Tuning a nanobody against the protease Prp

The target is the ribosomal processing cysteine protease Prp from Spirochaetales, or possibly one domain of it: MIQAEVVLDGGLLKSCRVQGHAGSGPKGSDIVCAAVSVLSRTVLRTLSRREGITVRSEAPERGILLLEAEGIGGSREFLAAAGAFLCEGLLSVAEEYPEFCQVTIERRN

The starting binder is a nanobody, numbered sequentially along its chain rather than by an antibody scheme: DVQLQESGGGLVQAGGSLRLSCAASGSSLSDYRIGWWRQAPGKEREFVARIYSDGSTKLADSVKGRFTISIDSAENTLALQMNRLKPEDTAVYYCFALRDRSYWGQGTQVTVSS

Computed backbone of the complex, before any changes:
Amino acid sequence: MIQAEVVLDGGLLKSCRVQGHAGSGPKGSDIVCAAVSVLSRTVLRTLSRREGITVRSEAPERGILLLEAEGIGGSREFLAAAGAFLCEGLLSVAEEYPEFCQVTIERRN
Amino acid sequence: DVQLQESGGGLVQAGGSLRLSCAASGSSLSDYRIGWWRQAPGKEREFVARIYSDGSTKLADSVKGRFTISIDSAENTLALQMNRLKPEDTAVYYCFALRDRSYWGQGTQVTVSS
Repeated sequence: MIQAEVVLDGGLLKSCRVQGHAGSGPKGSDIVCAAVSVLSRTVLRTLSRREGITVRSEAPERGILLLEAEGIGGSREFLAAAGAFLCEGLLSVAEEYPEFCQVTIERRN
Repeated sequence: DVQLQESGGGLVQAGGSLRLSCAASGSSLSDYRIGWWRQAPGKEREFVARIYSDGSTKLADSVKGRFTISIDSAENTLALQMNRLKPEDTAVYYCFALRDRSYWGQGTQVTVSS
């Protein structure tokens, strides 16, 4: 089971945590792990290259990725768009493979 | 939050029909990505049917032509009409809903005897 937790604050991506077994599950779990990893790491790389956005990331012991992000000024629109893209991507995986992928999106004001 | 409750399972002879229902409370099902999954003993949970917001549906190949998924927005229920049932359809059937997180019902047992 892959678990992805996303926090949006005022529509802005604040954090994403991806956890679960990456290498020893059923075939469906391998596909899910690959899809979620590419999606989340691509968002991380895109945000890391954007001026005005601060990104912190780590690979937790039982997980694929933890990222945290913050943006200032005009970069906040880009951060909101990245958050929306990430959420839709994760929800699409969870819709196709709900038995292997659980997504939680917390929306704060 | 949405809470899901399946009903309509039971024992039926091969060739027979059953209609499963998933009653939702707490939120309108129209706001969710919804469908049916099933799990046979000793097997992984597998996709059965889903219905999209535009009314289109997708069914697993093993049930095409035999099963029909539908939604009643007024009653806030998701239904699965199962016709020409086979012993291999024997499983626990689960209602699934997704919006900001995943929700599963408790499941209803369907047993098809030869």

The site on the target spans a helix carrying E88, L91, S92, A94, E95 and E96, a loop from P98 to F100, and a strand from C101 to I105. The helix mixes acidic and nonpolar side chains, while the strand offers backbone for hydrogen bonding. All structures and outcomes here come from a prediction model and may not match real binding.

Each trial mutates the running best, initially the starting nanobody. In the first, would you keep or drop F to N at position 96, in CDR3?

Result: Drop it; predicted binding suffers badly. The binder's F96 rests against the target's P98, a natural pairing of aromatic ring and proline. Polar asparagine gives no reliable pose, so its contacts are unknown.

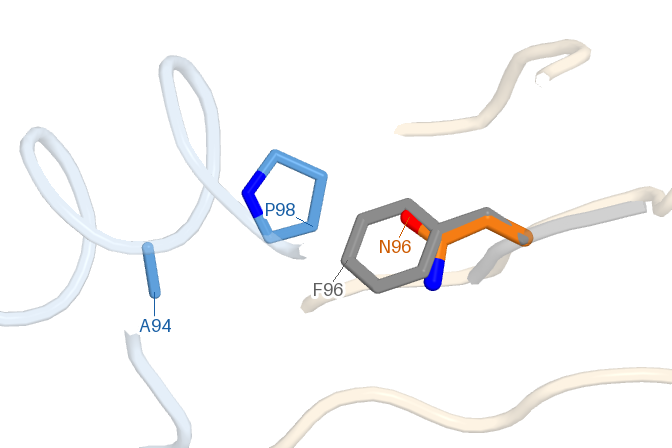
F to N at position 96, overlaid on the earlier pose near target A94 and P98, with the old side chain gray, the new one orange and target residues blue. Here and below, any dashes link polar atoms that lie close in one sampled model; only those that persist from model to model count as bonds in the text.

True or false: R to G at position 99 plus S to D at position 102, both in CDR3, would cost binding.

Result: True, predicted binding falls sharply. The binder's R99 only grazes target L91, and its S102 skims the strand. The variant has no dependable pose. Making the loop more flexible and more negative near an acidic site could explain this, but the mutations cannot be separated.

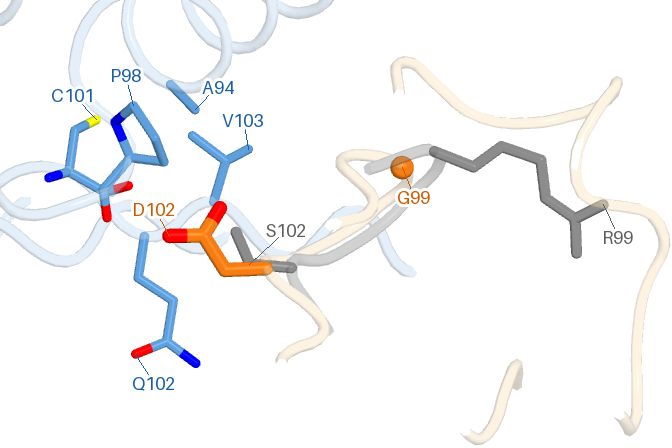
R to G at position 99 and S to D at position 102, overlaid on the earlier pose near target A94, P98 and C101 to V103.

Would F to T at position 96 be preferred over the running best?

Result: No, the running best is predicted to bind far better. Like asparagine, threonine replaces the ring touching target P98 with a small polar group, and the model cannot place the binder with confidence.

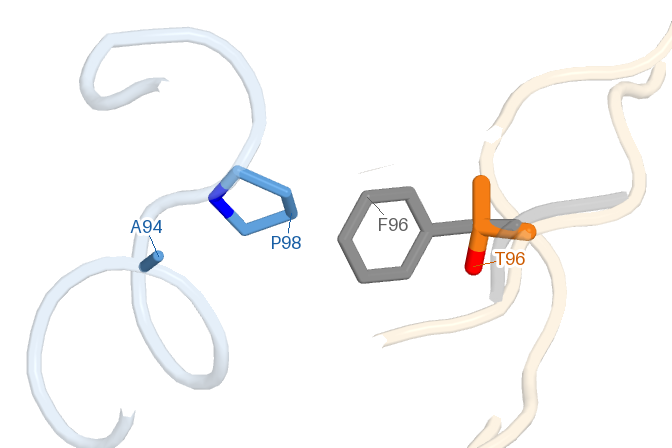
F to T at position 96, overlaid on the earlier pose near target A94 and P98.

Does K to R at position 58, in CDR2, with S to P at position 102 do anything to binding?

Result: Yes, it greatly weakens predicted binding. The binder's K58 brushes target E96, and arginine preserves its charge. Proline removes a backbone hydrogen-bond donor beside the target's strand, making it a plausible cause, though the pose is too uncertain to check.

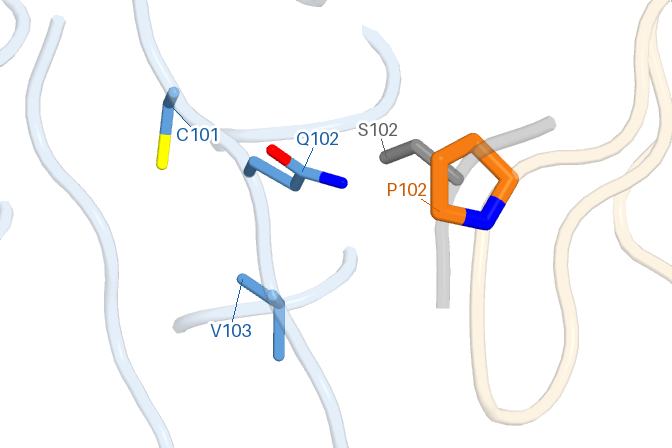
S to P at position 102, with target C101, Q102 and V103.

If built, would a variant with Y to H at position 52, in CDR2, and D to V at position 100, in CDR3, beat the running best?

Result: Probably not; it is expected to fall far short. The binder's Y52 hardly reaches target E95, but its D100 packs against target I105, shares a backbone hydrogen bond with it and forms a salt bridge with R107. Valine cannot make that bridge, which may matter, and no convincing pose emerges.

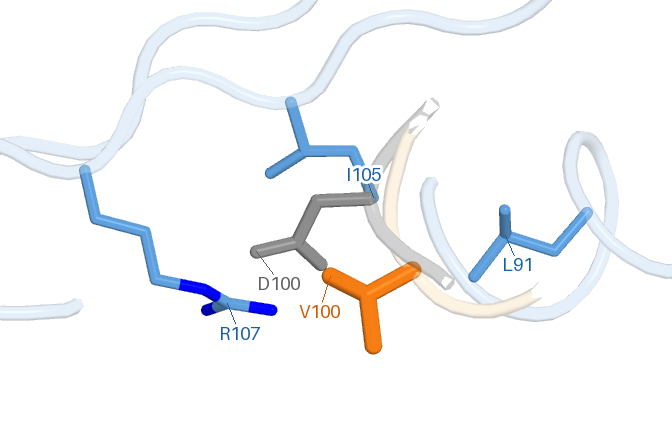
D to V at position 100, with target L91, I105 and R107.

Would you keep or drop F to Y at position 96 with R to N at position 99?

Result: Drop it; predicted binding declines. The tyrosine still rests on target P98 and adds a hydrogen bond to the backbone of A94, while the asparagine only grazes target L91. The binder's S102 gains hydrogen bonds to target V103, but its R33 stops packing on L91. These mixed changes don't clearly explain the decline.

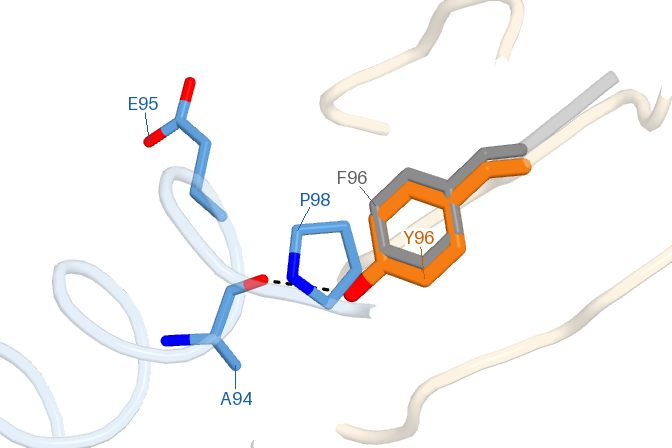
F to Y at position 96, with target A94, E95 and P98.

True or false: S to Q at position 102 would cost binding.

Result: False; predicted binding improves, and this becomes the running best. Serine skims target C101 to V103, and glutamine only lightly touches target P98, C101 and V103. A longer, neutral side chain may fit better here, but the contacts show no clear reason.

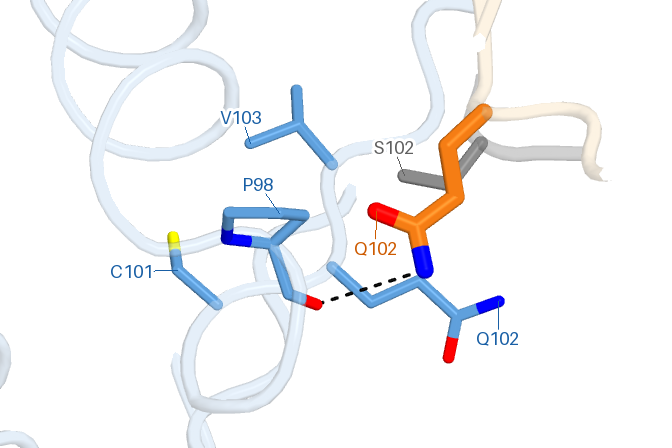
S to Q at position 102, with target P98, C101, Q102 and V103.

Would L to Y at position 98, in CDR3, be preferred over the running best?

Result: No, its predicted binding is much weaker. The binder's L98 nestles against L91, A94 and E95 on the target helix. The variant has no trustworthy pose, perhaps because tyrosine is too bulky for that spot.

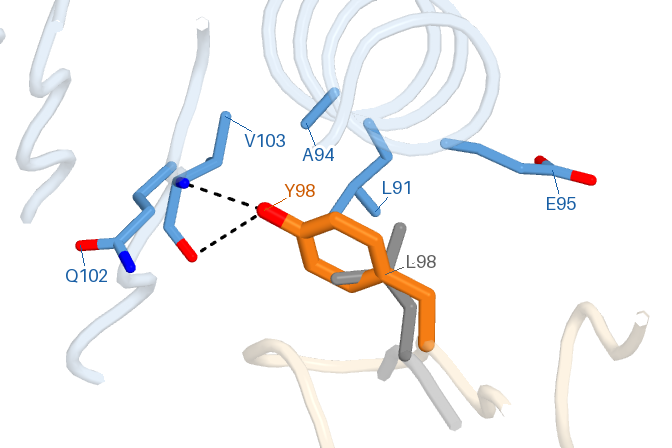
L to Y at position 98, with target L91, A94, E95, Q102 and V103.

Does K to R at position 58 with D to N at position 100 change binding at all?

Result: Yes, it weakens predicted binding. The arginine turns a faint contact with target E96 into a salt bridge. The asparagine keeps the backbone hydrogen bond to target I105 but loses the packing against it, a loss that may outweigh the new bridge.

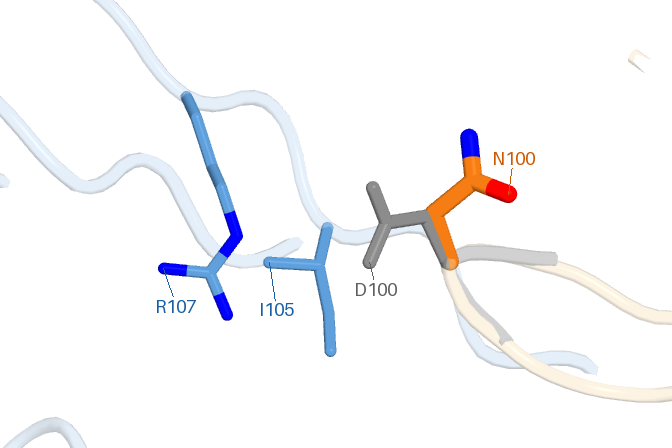
D to N at position 100, with target I105 and R107.

Would a variant with R to F at position 99 and D to G at position 100 beat the running best?

Result: Probably not; it is predicted to trail by a wide margin. The binder's R99 brushes target L91 and I105, while its D100 holds on to I105. Glycine has no side chain to pack and may loosen the loop, but the variant's placement is too uncertain to tell.

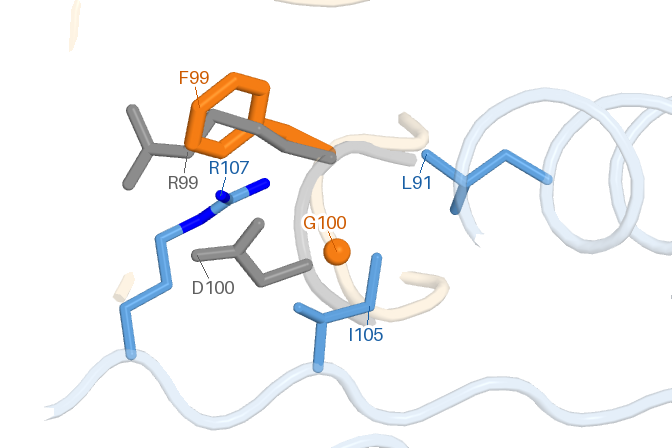
R to F at position 99 and D to G at position 100, overlaid on the earlier pose near target L91, I105 and R107.

Would you keep or drop R to Y at position 33, in CDR1, with R to K at position 50, in CDR2?

Result: Drop it; predicted binding suffers heavily. The binder's R33 forms salt bridges with target E88 and E95 and leans on L91, while its R50 pairs with E95 and E96. Tyrosine has no charge, and lysine offers fewer hydrogen bonds than arginine. Either could explain the lack of a credible pose.

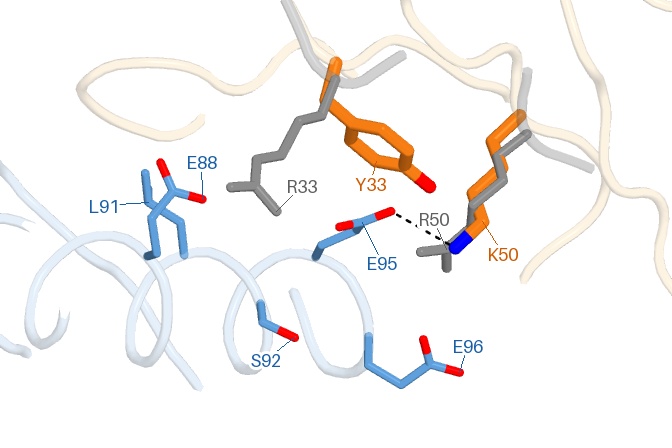
R to Y at position 33 and R to K at position 50, with target E88, L91, S92, E95 and E96.

True or false: R to L at position 99 plus R to Y at position 101, both in CDR3, would cost binding.

Result: True, much of the predicted binding is lost. The leucine grazes target L91 and I105 as arginine did, and the tyrosine firms up a light contact with target T104. The binder's Q102 even gains a hydrogen bond to the backbone of target C101. The contacts don't explain the loss, though shedding positive charge near an acidic site might.

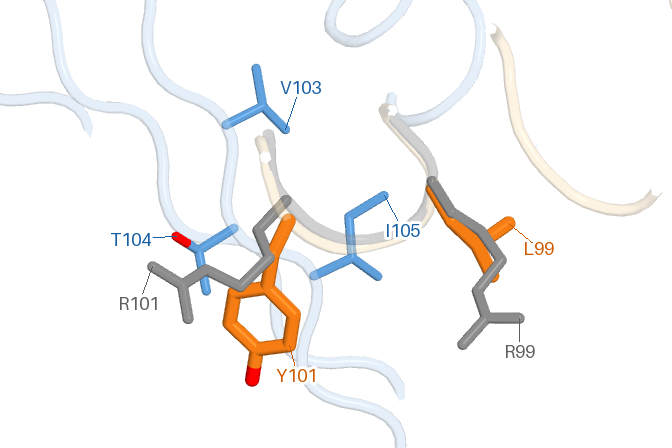
R to L at position 99 and R to Y at position 101, with target V103, T104 and I105.

Would Y to R at position 52 with R to F at position 99 be preferred over the running best?

Result: Yes, it is predicted to bind better, and both mutations carry forward. The new arginine forms a salt bridge with target E95, which tyrosine scarcely reached, although the binder's R50 stops packing there. The phenylalanine only brushes target L91, I105 and R107. The bridge is an appealing explanation, but neither mutation is tested alone.

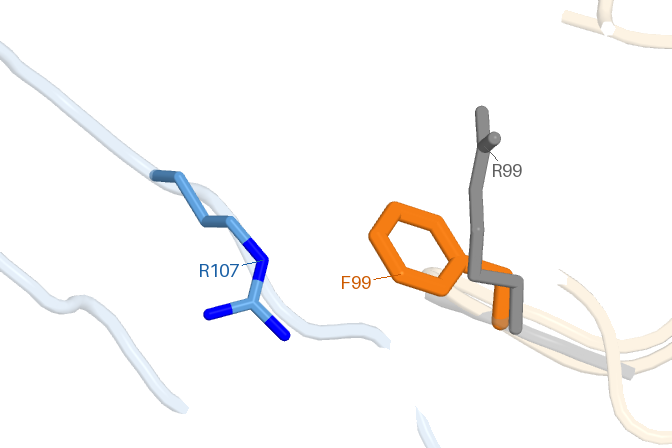
R to F at position 99, with target R107.

Does K to R at position 58 with F to G at position 96 do anything to binding?

Result: Yes, it strengthens predicted binding, and this is the new running best. The lysine has no steady contact, whereas arginine forms salt bridges with target E95 and E96. Glycine gives up the packing on target P98, so that ring is dispensable in this combination.

Other contacts shift too. The binder's R33 gains hydrogen bonds to target S92 and the backbone of E88, and its W37 gains one to the backbone of E95. Its R52 loses the bridge to target E95, and its R45 loses one to E99. Removing the ring may let the binder settle differently, but the credit belongs to the pair.

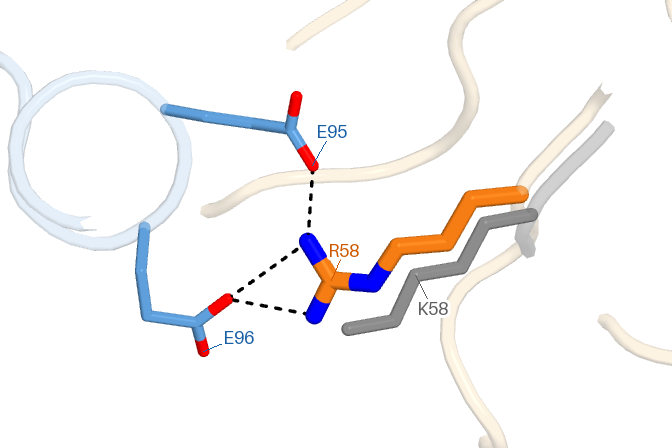
K to R at position 58, with the old binder overlaid on the new pose near target E95 and E96.

Would a variant with L to P at position 98 and R to L at position 101 beat the running best?

Result: Probably not; it is expected to bind far more weakly. The binder's L98 lies against target A94 and E95, and its R101 skims V103 and T104. No reliable pose appears, possibly because proline distorts CDR3 or because a positive charge is gone.

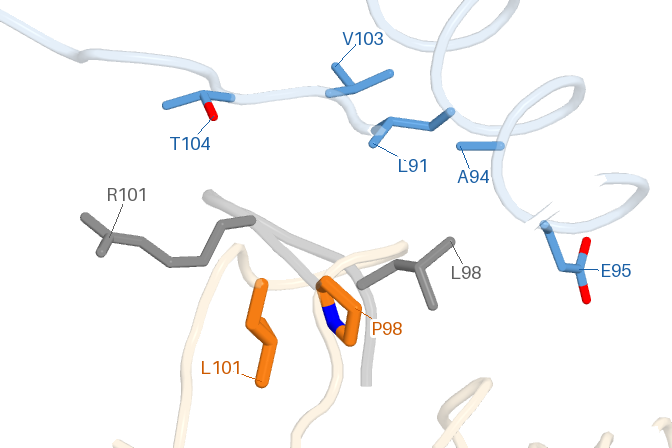
L to P at position 98 and R to L at position 101, with target L91, A94, E95, V103 and T104.

Would you keep or drop L to I at position 98?

Result: Either way; predicted binding hardly shifts, and the running best keeps leucine. Isoleucine still packs on target E95 and trades A94 for L91, while the binder's R33 adds a hydrogen bond to the backbone of L91. A nonpolar side chain of the same size seems to serve equally well.

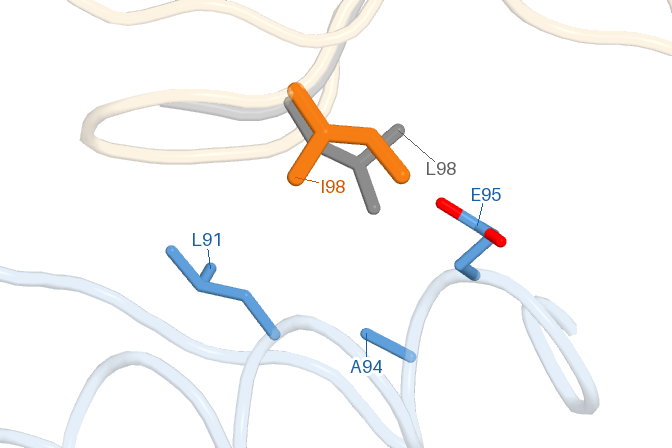
L to I at position 98, with target L91, A94 and E95.

True or false: R to D at position 33 plus F to T at position 99 would cost binding.

Result: True, the predicted loss is large. The binder's R33 ties together target E88, L91, S92 and E95. Aspartate gives up those contacts and puts a negative charge beside E88. Threonine touches the target as lightly as phenylalanine did, so the charge reversal is the likelier cause.

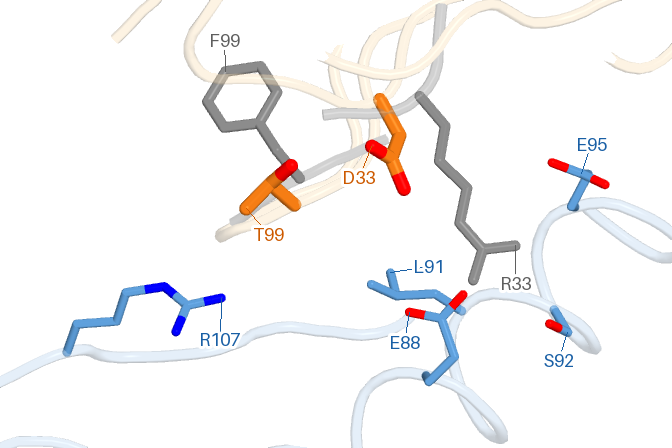
R to D at position 33 and F to T at position 99, with target E88, L91, S92, E95 and R107.

Would R to Y at position 50 be preferred over the running best?

Result: No, the running best is predicted to bind much better. The binder's R50 lies against target E95 and forms a salt bridge with it. With tyrosine the model finds no dependable pose, suggesting that this spot needs a flexible, positive side chain.

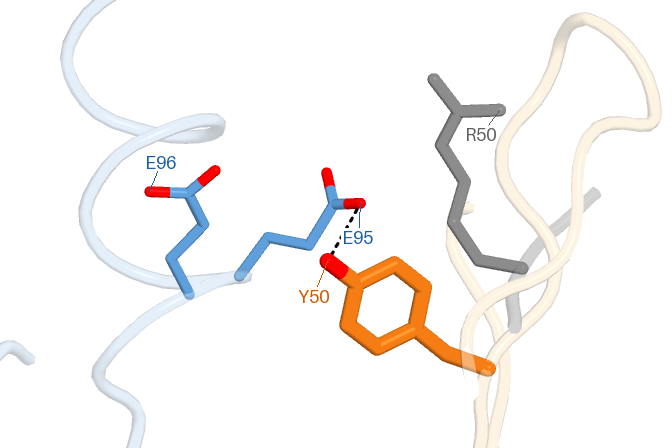
R to Y at position 50, with target E95 and E96.

The best design overall carries Y to R at position 52, K to R at position 58, F to G at position 96, R to F at position 99 and S to Q at position 102. It is predicted to bind far better than the start, with a confidently modelled interface.

Its sequence is: DVQLQESGGGLVQAGGSLRLSCAASGSSLSDYRIGWWRQAPGKEREFVARIRSDGSTRLADSVKGRFTISIDSAENTLALQMNRLKPEDTAVYYCGALFDRQYWGQGTQVTVSS

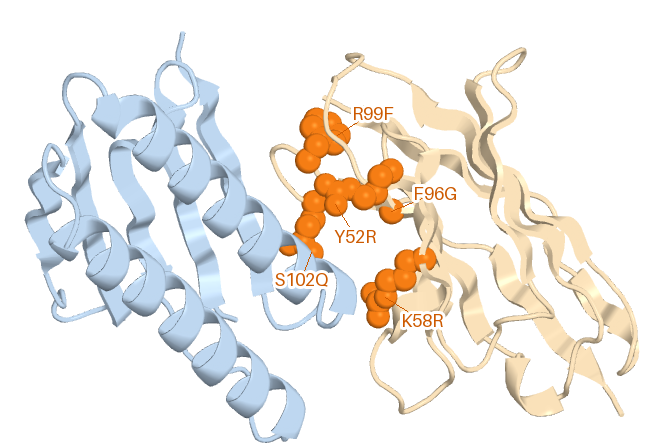
The whole final complex, with the target pale blue, the binder pale orange and side chains that differ from the start as orange spheres.

Above all, the predictions favor arginines facing the target's acidic helix. In the final model, the binder's R33 pairs with target E88 and E95, R50 with E95, R52 with E88, and R58 with E95 and E96. They also favor leucine or isoleucine at binder position 98 against that helix, aspartate at position 100 with its backbone bonded to target I105, and glutamine at position 102 beside the strand. The binder's framework tryptophans, W37 and W104, cover target P98, though neither is tested by mutation.

The predictions argue against tyrosine at binder positions 50 and 98, and against asparagine or threonine at position 96, where glycine does well alongside R58. With less certainty, since these mutations come in pairs, they also discourage replacing the binder's R33, D100 or R101, and putting proline at positions 98 or 102.